# Designing a minibinder against a YdhG-like domain-containing protein

Target sequence: MAPPKKKTATKRAASKKTGRPKPAAKKSAAKTSAAKTIPTEVSVKDFVASVENPKRRADAQAALSMYKAITGAEPKMWGPSIIGYGSYHYKYESGREGDMCAAGFSPRGSAMVFYIMGGVPEGDPLYARLGKHRLGKSCLYVNRLEDIDADVLRRIIARSWAYMMKAYPHRK

Starting binder: NSEEEREIIERIETEELTPEQLFALFERLAEALIAGASKEDLEQAFRLLSSDRGQEIEAHFPPLYIRFSEFVHYKLKKQ

Folding the sequences together gives this model.
Amino acid sequence: MAPPKKKTATKRAASKKTGRPKPAAKKSAAKTSAAKTIPTEVSVKDFVASVENPKRRADAQAALSMYKAITGAEPKMWGPSIIGYGSYHYKYESGREGDMCAAGFSPRGSAMVFYIMGGVPEGDPLYARLGKHRLGKSCLYVNRLEDIDADVLRRIIARSWAYMMKAYPHRK
Amino acid sequence: NSEEEREIIERIETEELTPEQLFALFERLAEALIAGASKEDLEQAFRLLSSDRGQEIEAHFPPLYIRFSEFVHYKLKKQ
């Protein structure tokens, strides 16, 4: 796990103050999630091999194969448990910005979590055909891949990937 | 620390917040949890992720939600 961020501001910097408050929101790039979510050097293969539950490990291997077929990209670790494909840059009106994988998943103890970066449309008929799942606004939770129709899952992921590649054409 | 985390959670649950203000509070909460978090702190954060405020962050700021959710879940599993 990465160490906590450290603030380097010391009271010695107070002698550099011009008697004005620090500007709010200036240069917040160091505070963005991009610094914490950029790809790491940890091997995805080693991470998946380290998944203790053999059923979860098998589901993660199946997901790796599915994402490779969909994306044509190599995965990277985006933090301690996110297996991510491609990247995109986001920037909000506040000036907050960062990078994130364009597609990805995490093998969790209780579920596989699929990150649907293109969004989950309300009332989407593909999800009605998927099988047993839980759905958030951008996260799809599946206890076991055997509980769902793999072709429907592939279609959900591929649609989201296609959207992301169109919306953010400078990133893969 | 737990006191700072509790204050942030209270503000998230009770204040009338724009999406950008909500983002900022979740970001501060994530930083506080990374700096040091008890199991109880992490369990409170996990419940917040399931709340209407957590769903609002997920809808408006998926990268923040995903990072936060992954961190909390990862730390709870390790404990």

All structures and binding effects described here were computed by a prediction model, and none was measured in the lab.

## Design 1: E70A

The swap under evaluation was E70A, and the result was a tighter predicted binder than the starting design. In binder helix 5, E70 had rested against target P80, S81 and I82, hydrogen bonding to both the side chain and backbone of S81. Alanine kept the I82 contact and bonded to S81 through its own backbone. The binder shifted, bringing its Y74 against target S81.

A small side chain probably let the helix settle closer and avoided the cost of partly burying a charge. This design became the running best.

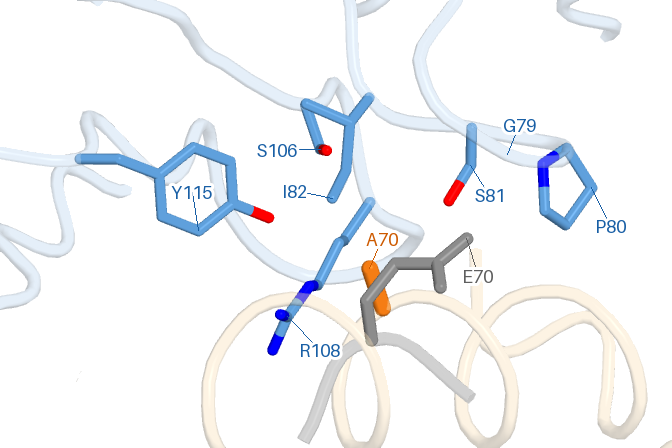
E70A near target P80, S81 and I82, with the old side chain in gray, the new one in orange and target residues in blue. Each close-up shows one of several predicted models, with close polar atoms joined by dashes; the discussion ignores those that don't recur across predictions.

## Design 2: A59V

Binding-wise, the A59V variant was predicted to be severely impaired. A59, in binder helix 4, had sat against target K137, and with valine the model could not place the binder reliably. The extra methyl groups may not have fitted, and valine also favors helices less than alanine does. A59 stayed.

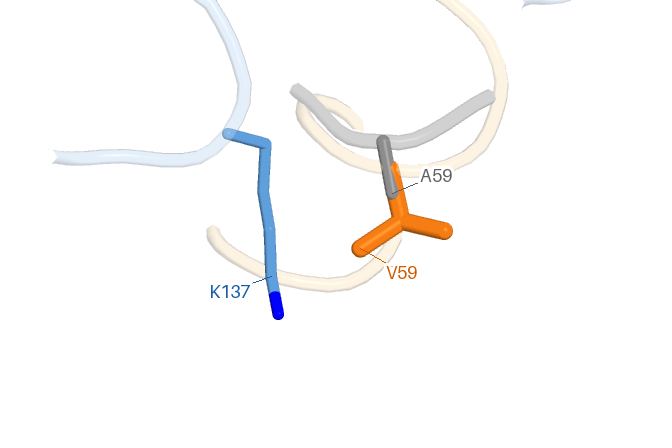
A59V overlaid on the earlier pose, beside target K137.

## Design 3: F61Q

The F61Q variant was expected to bind far less tightly than the running best. F61, in the binder loop between helices 4 and 5, had leaned on target Y92. The variant gave no trustworthy complex to inspect, but a flexible, polar glutamine was probably a poor substitute for one aromatic ring lying against another. The swap was dropped.

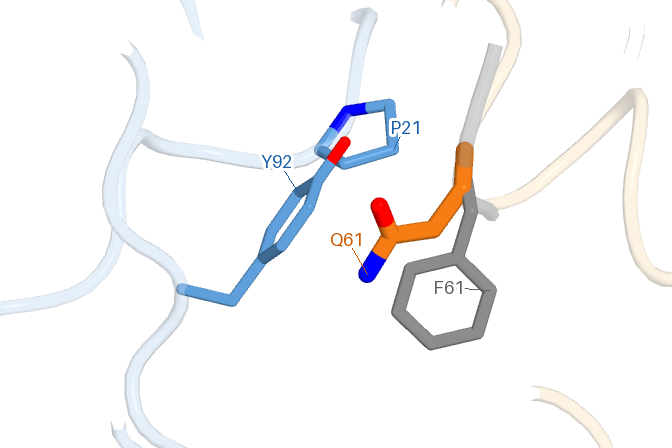
F61Q overlaid on the earlier pose, with target P21 and Y92.

## Design 4: P63M

For P63M, the computed binding outlook was strongly negative. P63, near the start of binder helix 5, had nestled against target Y90 and M100. With methionine, the binding arrangement became uncertain. Proline is compact and restricts the backbone, so a long, flexible replacement could have crowded the site or loosened the start of the helix. P63 was retained.

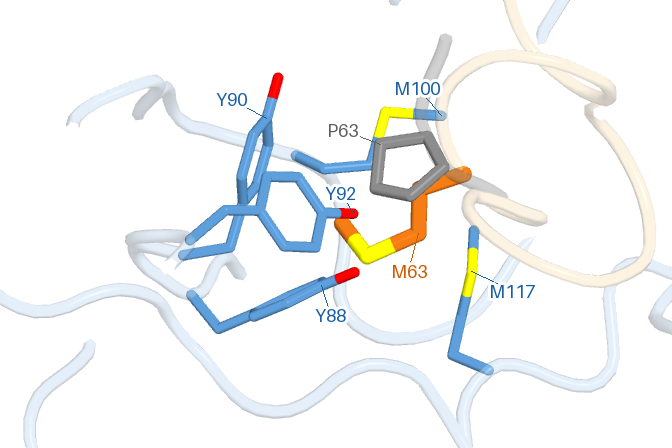
P63M overlaid on the earlier pose, among target Y88, Y90, Y92, M100 and M117.

## Design 5: I66L

With I66L, the binder was predicted to hold the target much less firmly. At this helix 5 position, leucine touched the same target residues as isoleucine: M100, Y115 and M117. However, the binder moved. Its E58 lost hydrogen bonds to target S138 and the C139 backbone, and its Y65 came away from C139.

The two side chains are equal in size, which points to shape. Leucine branches farther from the backbone and may have pushed the neighboring contacts out of alignment. The running best kept I66.

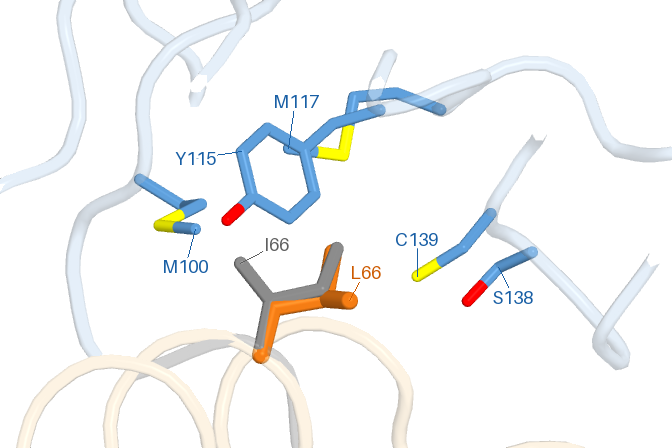
I66L with the old binder overlaid on the new pose, near target M100, Y115, M117 and C139.

## Design 6: A59D

If A59D were made, binding would be expected to suffer badly. Where binder A59 had touched target K137, aspartate left the model without a convincing docked structure. A nearby lysine does not guarantee a salt bridge. Taken with A59V, this suggested that the position had room for little more than a methyl group, and alanine stayed.

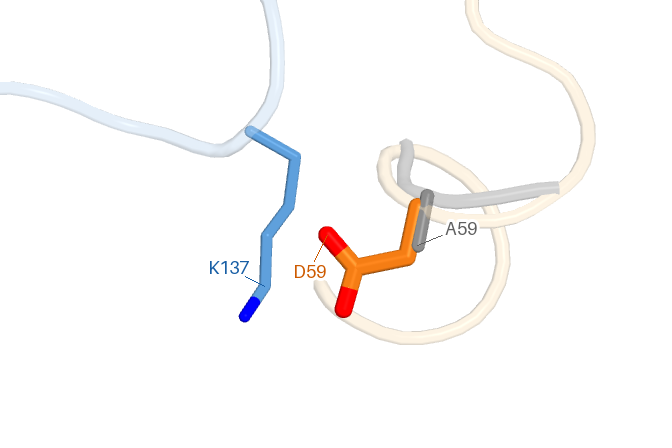
A59D overlaid on the earlier pose, next to target K137.

## Design 7: K78L

Next came K78L, which gave about as tight a predicted binder as the running best. K78, at the end of binder helix 5, had only grazed target G109, and leucine made no lasting contact. There was apparently little to lose and no hydrophobic partner within reach. The swap was not kept.

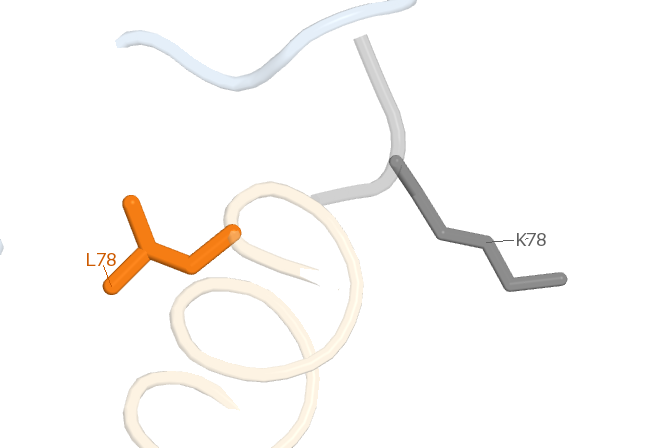
K78L, with the old binder overlaid on the new pose.

## Design 8: E31A+K78R

In predicted binding, the E31A+K78R variant was greatly impaired. E31, in binder helix 2, had no consistent target partner, while binder K78 had just brushed target G109. After both swaps, the binder could not be docked with confidence. Such sparse contacts did not explain the loss, and neither swap could be blamed alone. Both were discarded.

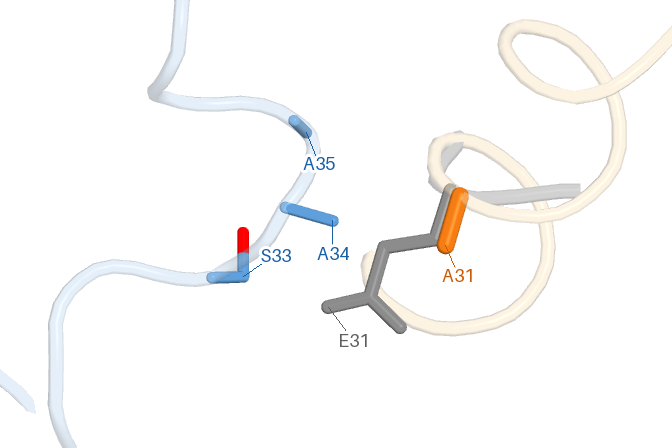
E31A overlaid on the earlier pose, near target S33, A34 and A35.

## Design 9: I34T+Q79N

The I34T+Q79N variant was expected to bind much more weakly than the running best. I34, in binder helix 2, had lightly touched target A35. The binder's terminal Q79 had lain against target G109 and shared a backbone-to-backbone hydrogen bond with target S110.

Neither replacement kept a stable contact, and the binder adopted a different pose. These edge contacts may have helped orient it, although the two effects could not be separated. Neither swap was carried forward.

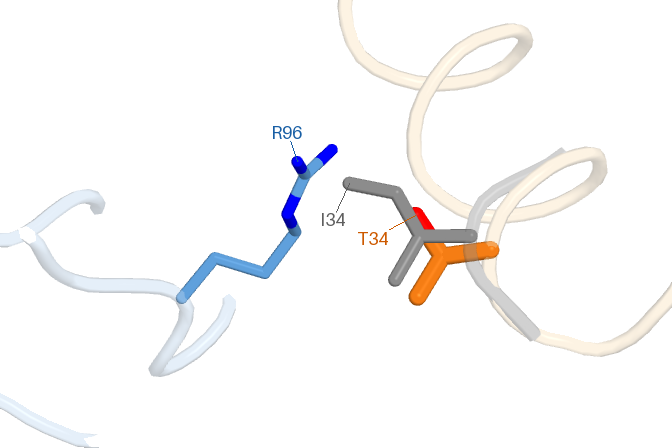
I34T with the old binder overlaid on the new pose, showing target R96.

## Design 10: K77D

The modelled binding outlook for K77D was positive. K77, late in binder helix 5, had made no persistent target contact, whereas aspartate hydrogen bonded to the backbone of target G109. A carboxylate is a good acceptor for a loop's exposed backbone NH, and this bond plausibly secured the end of the helix. K77D joined E70A in the running best.

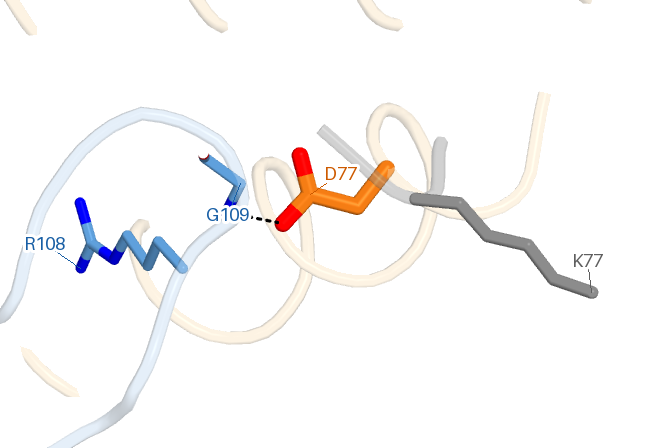
K77D beside target R108 and G109.

## Design 11: E31T+F46A

With E31T+F46A, the modelled binder held the target more firmly. In binder helix 2, position 31 traded a faint contact with target A34 for one with S33. Position 46, in helix 3, had no regular target contact before or after. As the pose shifted, binder R67 gained a hydrogen bond to the target A34 backbone, while binder H73 lost one to target R108.

The benefit therefore looked indirect, perhaps a resettling of the helices, and could not be assigned to either swap. Both entered the running best.

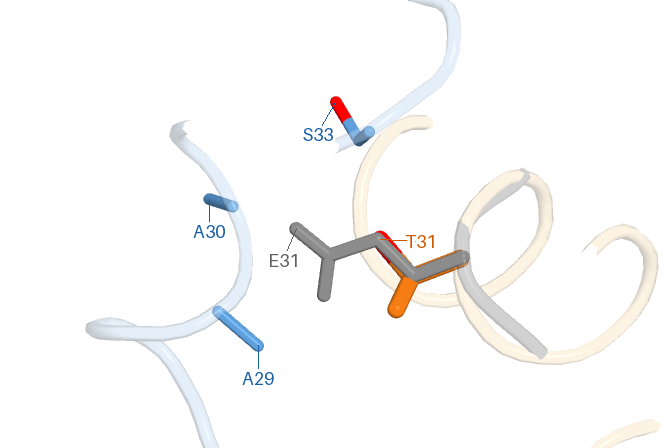
E31T with the old binder overlaid on the new pose, near target A29, A30 and S33.

## Design 12: Y74H

If Y74H were made, predicted binding would stay about the same. Histidine, like tyrosine, reached from binder helix 5 to target P80 and S81, suggesting that either ring could cover this loop. The binder shifted and its R67 lost the bond to the target A34 backbone, at no evident net cost. Y74 stayed.

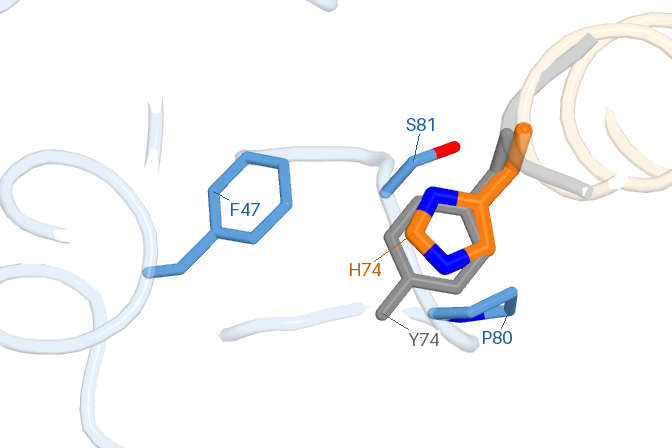
Y74H with target F47, P80 and S81.

## Design 13: E27Y

Here the swap was E27Y, and predicted binding roughly matched the running best. E27, in binder helix 2, had formed a salt bridge with target R96 and touched A30 and A35. Tyrosine maintained none of these, and the bond from binder R67 to target A34 also went. The salt bridge may have contributed little, as often happens when water competes for the charges. E27 was retained.

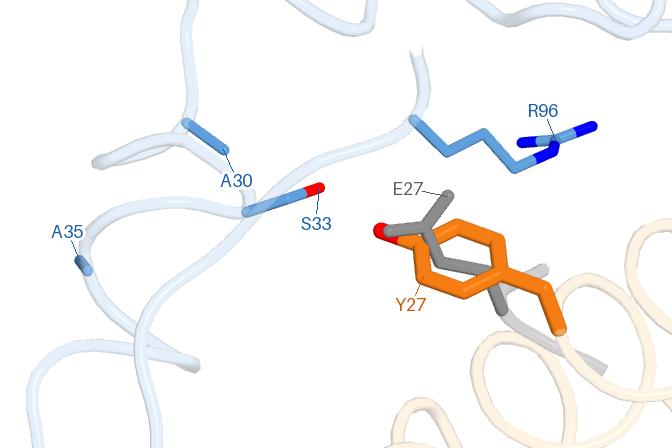
E27Y near target A30, S33, A35 and R96.

## Design 14: L64F+R67E

Binding-wise, the L64F+R67E variant was computed to be essentially unchanged. Both positions lay in binder helix 5. L64 had lacked a stable target contact, while F64 bonded through its backbone to target Y92. R67 had hydrogen bonded to the backbones of target A34, A35 and D99. Glutamate gave those up, stayed against target T37 and M100, and bonded to the T37 backbone.

Elsewhere, binder P63 gained contact with target Y92, and binder E20 let go of target S94. Gains and losses may have cancelled out. The pair was not adopted.

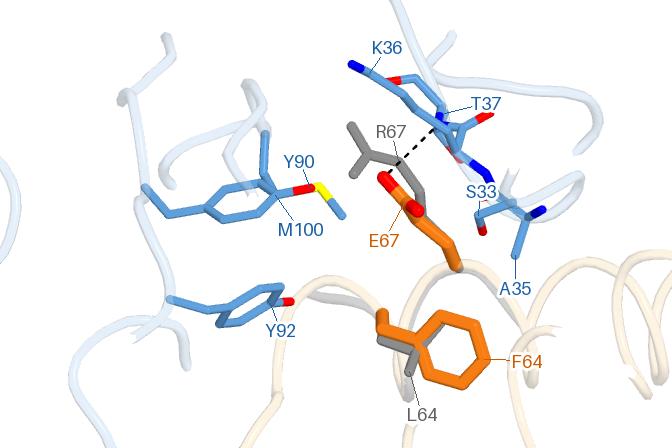
L64F+R67E near target A35, T37, Y90, Y92 and M100.

## Design 15: A70I

The A70I variant was expected to bind far less tightly than the running best. Isoleucine kept alanine's contact with target I82 and added P80 and Y115, but the backbone hydrogen bond to target S81 disappeared. In the shifted pose, binder L64 met target Y90 and binder I66 met target C139, while binder R67 lost its bond to target A34.

Since both glutamate and isoleucine fared worse than alanine, bulk here probably kept helix 5 from seating well, despite the added contacts. A70 stayed.

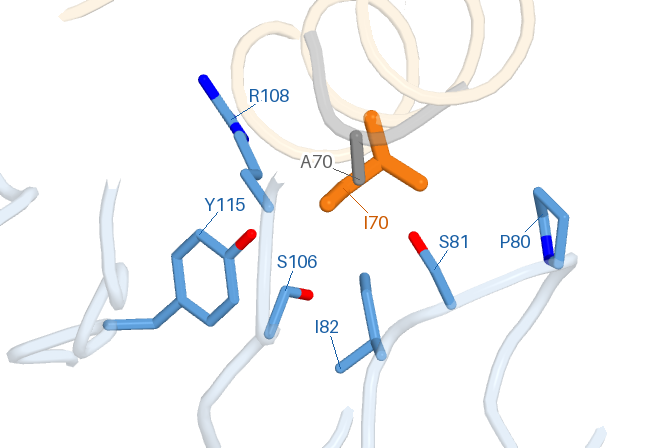
A70I among target P80, S81, I82 and Y115.

## Design 16: E4K

For E4K, the predicted binding outlook was neutral. Neither residue engaged the target from this spot in binder helix 1, which likely explained why reversing the charge mattered so little. The pose moved, and binder R67 again lost its bond to target A34. The running best was unchanged.

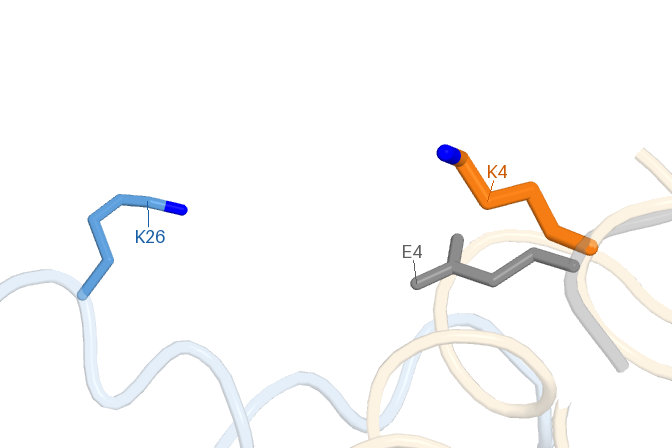
E4K with target K26.

## Design 17: I66V

With I66V, the binder was predicted to hold the target about as firmly as the running best. Valine still met target M100 and Y115 but no longer reached M117. Binder E58 gained a hydrogen bond from its backbone to target S138, while binder E20 stopped resting on target S94 and binder R67 lost its bond to target A34.

Valine and isoleucine both branch at the beta carbon, unlike leucine, so that shape appeared to matter more than reaching M117. I66 was kept.

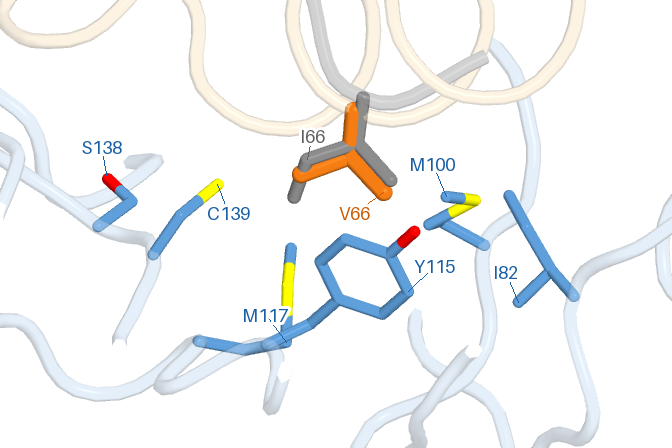
I66V near target M100, Y115, M117 and S138.

## The overall best and what the target wants

The best design carried E31T+F46A+E70A+K77D and was predicted to bind far better than the start, with a confidently modelled interface.

Final binder: NSEEEREIIERIETEELTPEQLFALFERLATALIAGASKEDLEQAARLLSSDRGQEIEAHFPPLYIRFSAFVHYKLDKQ

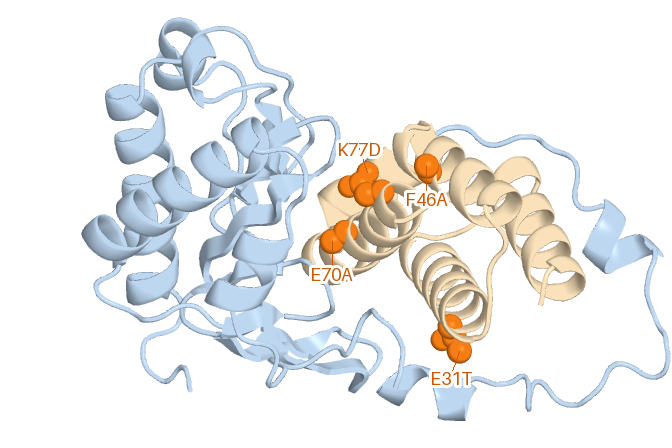
The final complex, with the target in pale blue, the binder in pale orange and side chains that differ from the start as orange spheres.

The predictions favored a closely fitted interface running from binder helix 4 through helix 5. At its center were a small A59 against target K137, an aromatic F61 against target Y92, a compact P63 against target Y90 and M100, and a beta-branched isoleucine or valine at 66 against target M100 and Y115. Farther along, a small A70 suited target S81 and I82, and either tyrosine or histidine at 74 covered target P80.

Around this center, the favored designs paired acidic side chains with target backbone: binder E58, which was never varied, with K137 through C139, and binder D77 with G109. Binder positions 4, 27 and 78 each tolerated a single swap, and E31T+F46A was supported only as a pair.

The predictions argued against extra bulk at binder positions 59 and 70, glutamine at 61, methionine at 63, leucine at 66, and the pairs E31A+K78R and I34T+Q79N. Overall, they favored side chains that fitted the available space over ones that simply touched more of the target.